# Substitutions in a nanobody against ribosomal protein bS16

The target is small ribosomal subunit protein bS16 from Sandaracinaceae.

Target sequence: MVKIRLARAGSKKRPFYHIVVTDKQNARDGRFIEQIGLYDPSKPDADARVDQDRMAYWVGVGAQVSPRVLKVSRAAAGAQAQA

Starting nanobody, numbered sequentially along the chain: QVKLQESGGGLVQPGESLTLSCAVSVRDFSIYVLGWYRQAPGKQREMVASIYTRGRTYYLDSVKGRFTVSRDNTKNTVKLQMNSLKPEDTAIYYCNAIRIYGGEIYHYWGQGTQVTVSS

In silico complex, binder last:
């Protein structure tokens, strides 16, 4: 099962996230199929980077998108629409 | 209400060509990722071709060089030109539209059009 989720990165004091496409078999190892974005919770959520075209591709082939990624995508999409 | 209507399917001989067309009734067509999927009897649905919002395309390896996807954002249509058709291309072909916006997933399918390539 393919999922799109946040993967924690950065330091313990300043965690930050990659938005990644994962297979459930590889999720325990921190492996991922593709990185499609970045999310820094210390910055405005609108600054998050989400590759909308890549996310749409994976959704089309059956990937499930976590609720947290959808929330981040909402903030990023608003900024991208203005840009 | 969103509708995707495929047309252009039919029965052809190996080596012949078909053009599939899909009319997509959405307000902001240009921000949808469009695609063509197919499903043969007893198989899982698979992506055949996808065309991104800025026009970049992706193809299933077995159709590269034979199939071409295109979009017309003024007519809200996506087309699949299928050349050099093989019996293995026989399937129901589905139009697909995906938009991820405002934290929402908009994912729509057409009803399908049959393509049959005789042996």
């Amino acid at each position: 099962m393919v999922k799109i989720r946040l993967a924690r990165a950065g330091s313990k004091k300043r965690p930050f996230y990659h938005i990644v496409v994962t297979d459930k078999q590889n999720a325990r190892d921190g492996r991922f199929i593709e990185q499609i974005g970045l999310y820094d919770p210390s910055k405005p959520d609108a600054d998050a980077r989400v590759d909308q075209d890549r996310m749409a591709y994976w959704v089309g082939v059956g990937a499930q998108v976590s609720p947290r990624v959808l929330k981040v995508s909402r903030a990023a999409a608003g900024a991208q629409a203005q840009a | 209400q969103v509708k995707l209507q495929e047309s252009g399917g039919g029965l052809v001989q190996p080596g012949e060509s078909l053009t599939l067309s899909c009319a997509v009734s959405v307000r902001d067509f240009s921000i949808y990722v469009l695609g063509w999927y197919r499903q043969a009897p007893g198989k899982q649905r698979e992506m055949v071709a996808s065309i991104y919002t800025r026009g970049r395309t992706y193809y299933l390896d077995s159709v590269k060089g034979r199939f071409t996807v295109s979009r017309d954002n003024t007519k809200n249509t996506v087309k699949l030109q299928m050349n050099s058709l093989k019996p293995e291309d026989t399937a129901i072909y589905y139009c697909n539209a995906i938009r991820i916006y405002g934290g929402e997933i908009y994912h729509y399918w057409g009803q399908g059009t049959q393509v049959t390539v005789s042996s």

All structures and effects on binding described here come from computation, not from experiment.

## Round 1: Y52F

Binder Y52, in CDR2, lies against target D53, R54 and Y57 and hydrogen-bonds to that arginine. Y52F, which removes the hydroxyl, scores about level with the starting design, which remains the parent.

F52 touches target D53 and A56. Binder R56 gains a salt bridge to target D53, while binder T53 loses its hydrogen bond there and binder V33 and I98 lose some packing. These changes may roughly cancel.

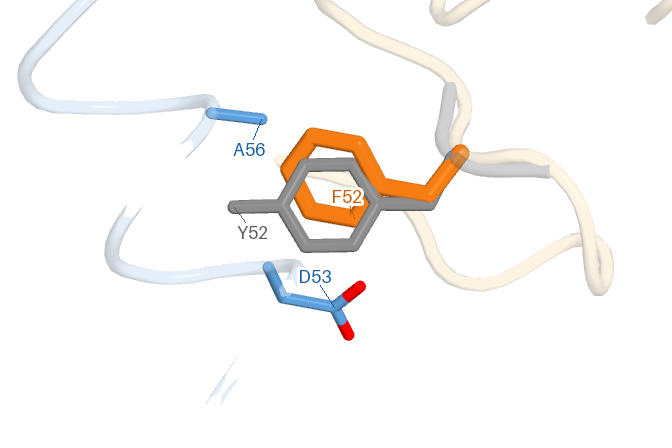
Y52F beside target D53 and A56, with the old binder laid onto the new pose, the old side chain gray, the new one orange and target residues blue. Only one of the repeated predictions is pictured each time, with dashes for its possible hydrogen bonds; some don't hold up in repeat predictions, and the text doesn't count them.

## Round 2: I100P

In CDR3, binder I100 rests on M55 and A56 of a target helix. Proline here is expected to hurt. The variant has no reliable pose, so its contacts are unknown, but proline probably gives up hydrophobic contact while constraining the loop.

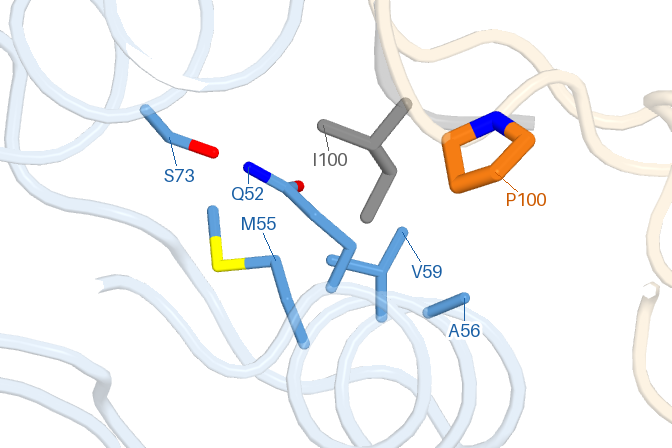
I100P with target Q52, M55, A56, V59 and S73.

## Round 3: T53S+G102D

Binder T53 packs against target D53 and hydrogen-bonds to it, while binder G102 only grazes target R74 and A77. The pair scores below the parent and cannot be placed with confidence. Serine keeps the hydroxyl but loses a methyl, and aspartate adds charge and restricts the backbone; either could be responsible.

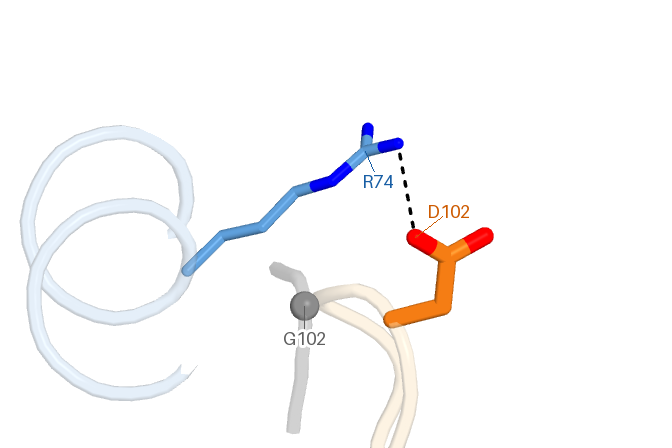
G102D near target R74.

## Round 4: G103P

Proline replaces binder G103, which brushes target L70, S73 and R74. This is expected to hurt, and no dependable complex emerges. With so little contact to lose, the likelier cost is a CDR3 conformation that proline cannot adopt.

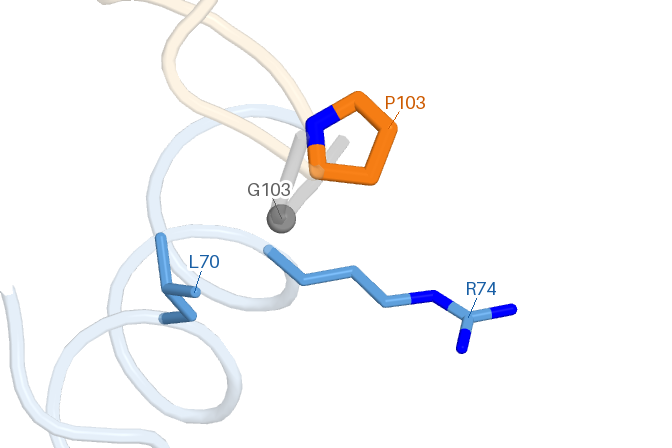
G103P laid onto the parent's pose, with target L70 and R74.

## Round 5: T53N+G103H

Asparagine replaces the threonine bonded to target D53, and histidine replaces the glycine skimming target L70, S73 and R74. Together they score below the parent. The pose is uncertain, and an altered hydrogen bond cannot be separated from crowding in CDR3 as the possible cause.

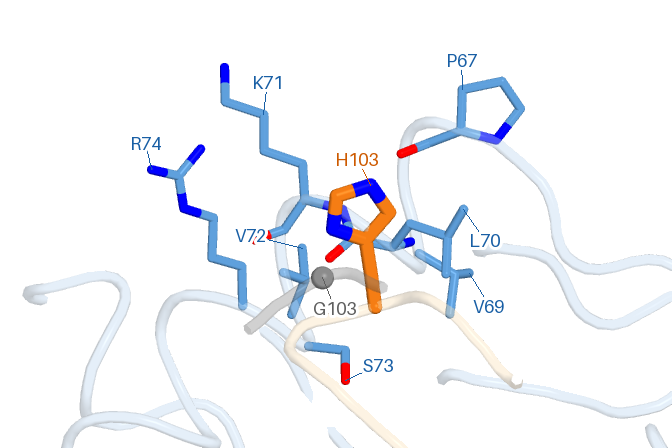
G103H laid onto the parent's pose, with target P67 and V69 through R74.

## Round 6: Y101W

Binder Y101 leans on target A77, and tryptophan enlarges its ring system. The predicted effect is negligible, so the parent stays. W101 makes only glancing contact with A77, suggesting that the added surface finds little to cover.

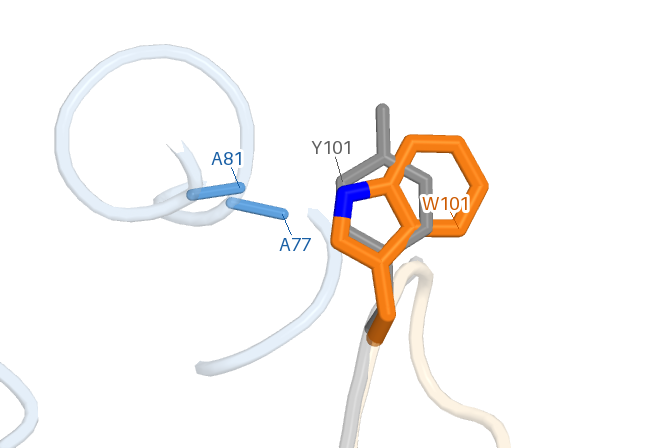
Y101W with target A77 and A81.

## Round 7: Y52R

Arginine takes the place of the binder tyrosine lying across target D53, R54 and Y57. The variant scores below the parent, with no trustworthy pose. Although arginine could pair with target D53, a long cationic side chain may sit poorly so close to target R54.

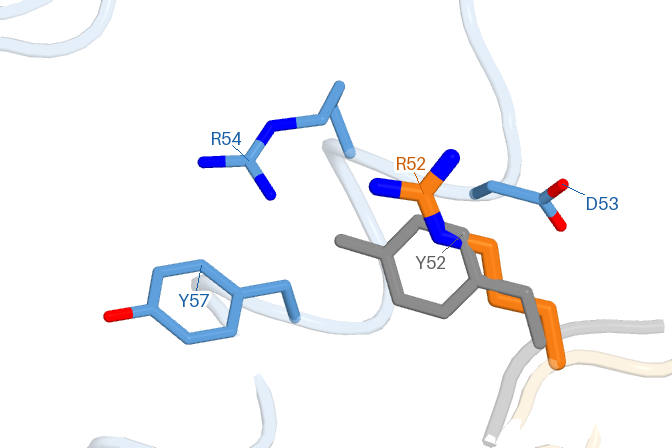
Y52R with target D53, R54 and Y57.

## Round 8: T53H

Binder T53, the hydrogen-bond partner of target D53, now changes alone. Histidine is expected to hurt. Its contacts are unresolved, but the ring is probably too bulky to reproduce threonine's close approach to the aspartate.

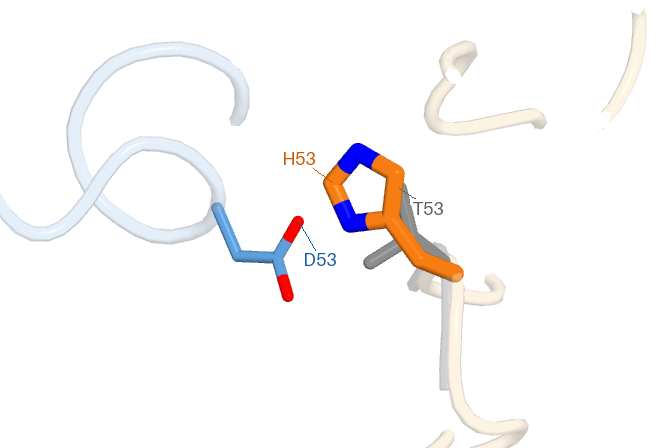
T53H laid onto the parent's pose, beside target D53.

## Round 9: Y52F+I98T

Y52F again removes the hydroxyl near target R54, while I98T changes a CDR3 residue seated on target A56 and V59. The combination scores below the parent and lacks a settled pose. Since Y52F alone is roughly neutral, suspicion falls on I98T.

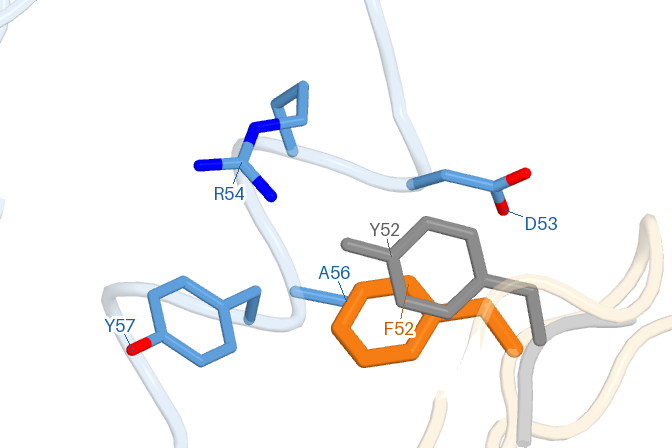
Y52F with target D53, R54, A56 and Y57.

## Round 10: I98T

Here the only substitution is at binder I98, over target A56 and V59. I98T by itself is expected to hurt, enough to explain the direction of round 9. No reliable contacts can be read, but a smaller, polar threonine is plausibly a poor cover for these nonpolar residues.

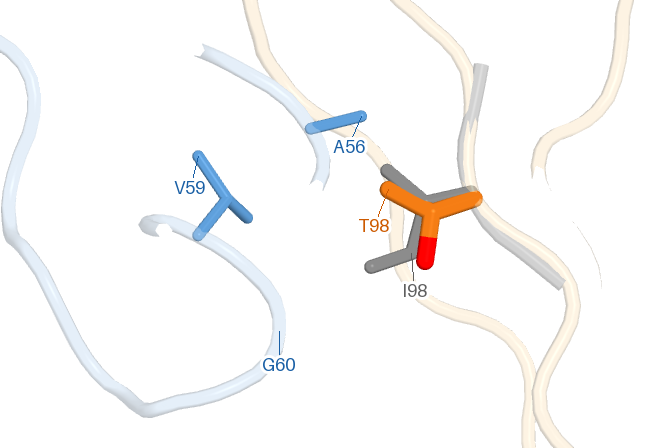
I98T laid onto the parent's pose, with target A56, V59 and G60.

## Round 11: Y58L+I100D

Binder Y58 hardly reaches target R54, whereas binder I100 sits against target M55 and A56. With leucine and aspartate in their places, the design scores below the parent and its placement is uncertain. A carboxylate on a hydrophobic patch is the natural suspect, though Y58L may contribute.

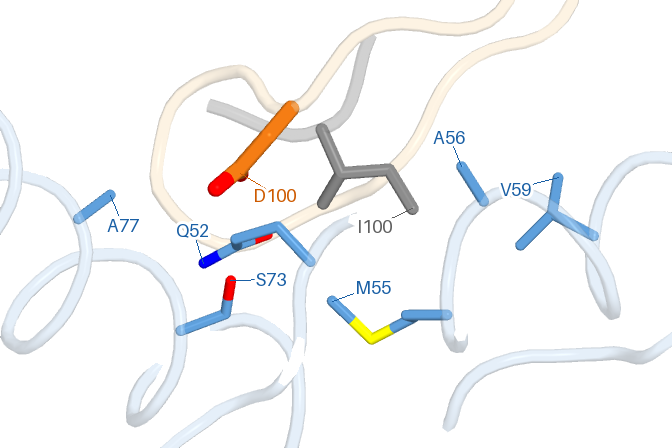
I100D laid onto the parent's pose, with target Q52, M55, A56, V59, S73 and A77.

## Round 12: Y52F+Y101F

Two binder tyrosines lose their hydroxyls: Y52, on target D53, R54 and Y57, and Y101, on target A77. The result is essentially a tie, and neither substitution is kept.

This time F52 retains the tyrosine's packing partners, without the hydrogen bond. F101 has no persistent contact, and binder H107 loses its packing on target V59. Neither hydroxyl appears essential.

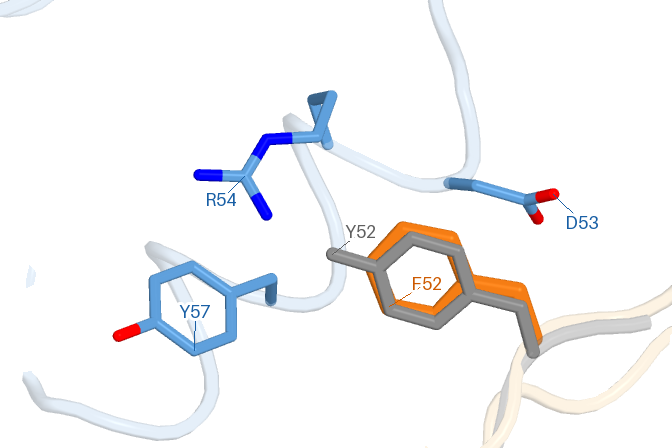
Y52F with target D53, R54 and Y57.

## Round 13: G102W+H107Q

Binder G102 makes marginal contact with target R74 and A77, and binder H107 rests on target V59. The double substitution scores above the parent and takes its place.

W102 lies against target R74 and G78, while Q107 only skims target V59 and G60. A helical glycine leaves room for a broad ring, so tryptophan packing is a plausible source of the gain, but neither substitution is tested alone.

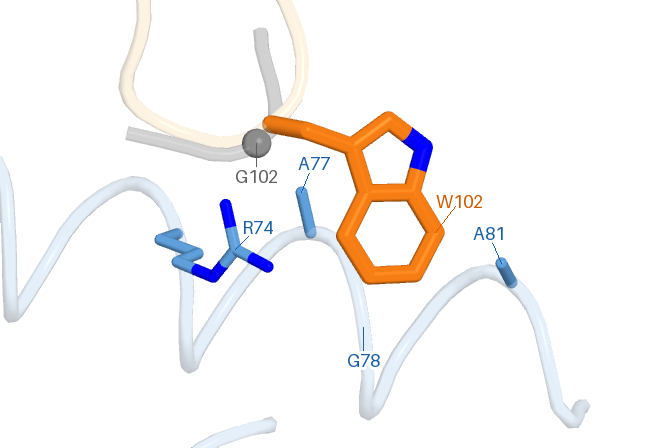
G102W with target R74, A77, G78 and A81.

## Round 14: Y58R+I105V

Binder Y58 lies at the fringe of target R54, and binder I105 nestles among target V59, V65 and L70. This pair scores far below the new parent, without a credible pose. Valine may underfill the hydrophobic patch, the added arginine may repel target R54, or both.

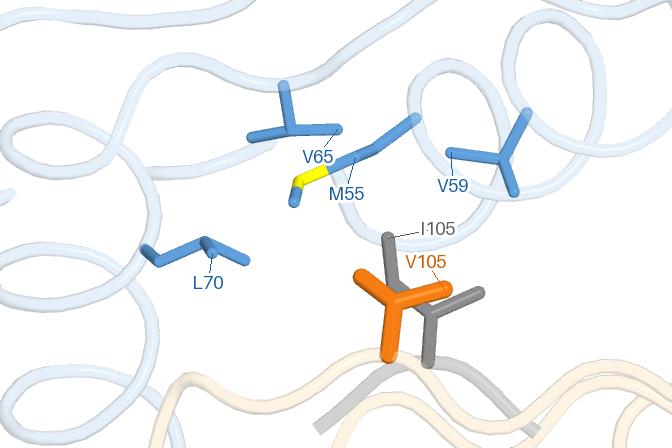
I105V with target M55, V59, V65 and L70.

## Round 15: I31K

Binder I31, in CDR1, has no lasting contact with the target. Lysine here is expected to help, and I31K joins G102W+H107Q in the parent. K31 has no steady partner either, so the contacts do not explain the gain.

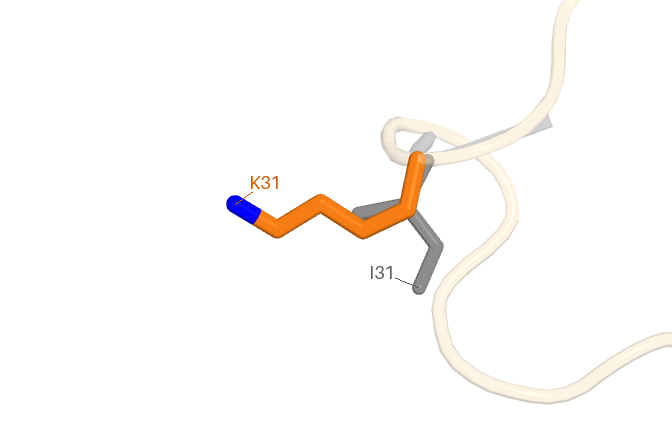
I31K, with no target residue close enough to be drawn.

## Round 16: T53I

In the current parent, binder T53 packs against target D53 and hydrogen-bonds to it, with a backbone hydrogen bond as well. Isoleucine is expected to hurt badly, and the complex becomes ill defined. It keeps threonine's branching but has no hydroxyl, which suggests that the aspartate needs a compact polar partner.

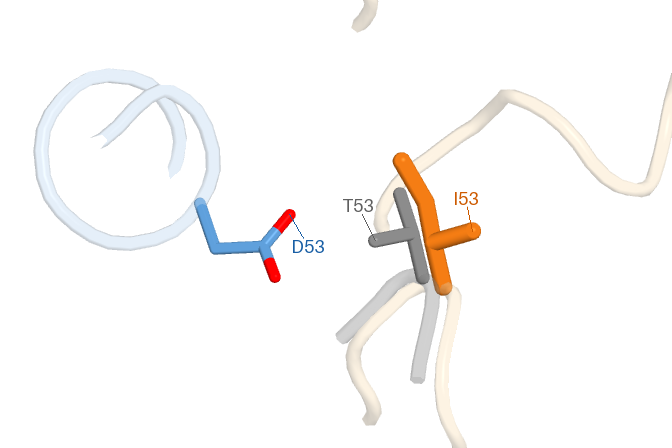
T53I beside target D53.

## Round 17: Y52N

Binder Y52 still spans target D53, R54 and Y57, hydrogen-bonding to the arginine. The much smaller asparagine scores above the parent and is carried forward.

N52 packs only against target D53, but contacts appear elsewhere. The binder's own R54 forms a salt bridge with target D51 and touches target D53, and binder W102 reaches target A81. A small neutral residue may let the nanobody settle differently, in a way that phenylalanine and arginine, tried in an earlier parent, do not.

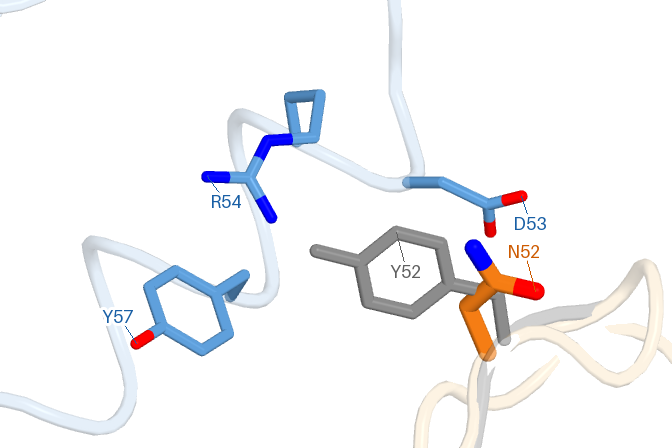
Y52N with target D53, R54 and Y57.

## Round 18: I98M

Methionine replaces binder I98 on target A56 and V59, keeping the position hydrophobic. It scores far below the parent and yields no convincing pose. Taken with I98T, this suggests that the site needs isoleucine's branched shape as well as its nonpolar character.

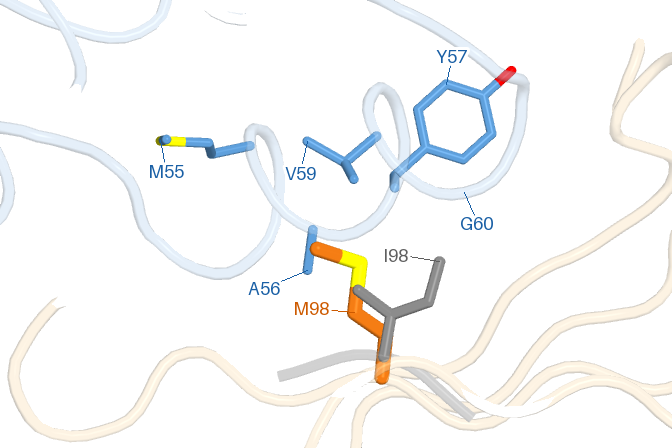
I98M with target M55, A56, Y57, V59 and G60.

## The final design: I31K+Y52N+G102W+H107Q

The best design is the parent from round 17. It scores far above the starting nanobody, and its interface is predicted with confidence.

Final sequence: QVKLQESGGGLVQPGESLTLSCAVSVRDFSKYVLGWYRQAPGKQREMVASINTRGRTYYLDSVKGRFTVSRDNTKNTVKLQMNSLKPEDTAIYYCNAIRIYWGEIYQYWGQGTQVTVSS

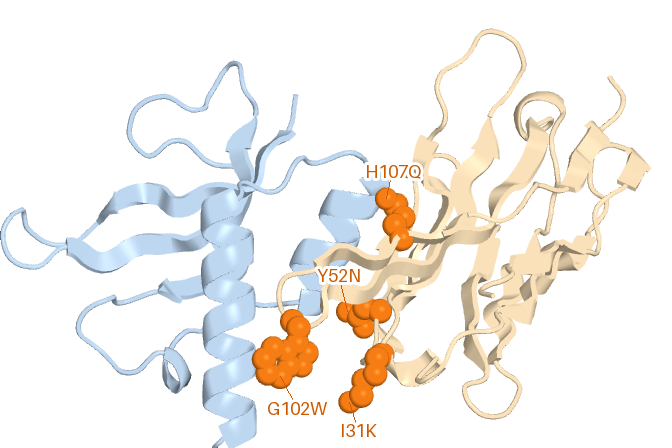
The whole final complex, with the target pale blue, the binder pale orange and the side chains of I31K+Y52N+G102W+H107Q as orange spheres.

## What this target wants from a binder

The predictions favor closely fitting hydrophobic side chains in CDR3. Binder I98 covers target A56 and V59, I100 meets target Q52 and M55, and I105 sits among target V59, V65 and L70. Tryptophan at 102, favored together with Q107, covers target A77, G78 and A81 and makes a backbone hydrogen bond to target R74.

Around target D51 and D53, the models prefer a polar CDR2: a small neutral asparagine at 52, threonine at 53 for hydrogen bonding, and binder R54 for salt bridges to both aspartates. Binder Y58 hydrogen-bonds to target R54 and packs against target Y57. Binder V33, Y37, M47 and S50 add contacts along the same helix, though none is varied. Position 101 tolerates other aromatics, and lysine is favored at 31 for no evident structural reason.

The predictions argue against histidine or isoleucine at binder position 53, threonine or methionine at 98, arginine at 52, and proline at 100 or 103. They also counsel caution with T53S, T53N, Y58L, Y58R, I100D, G102D, G103H and I105V, each tested only within a pair that scores below its parent.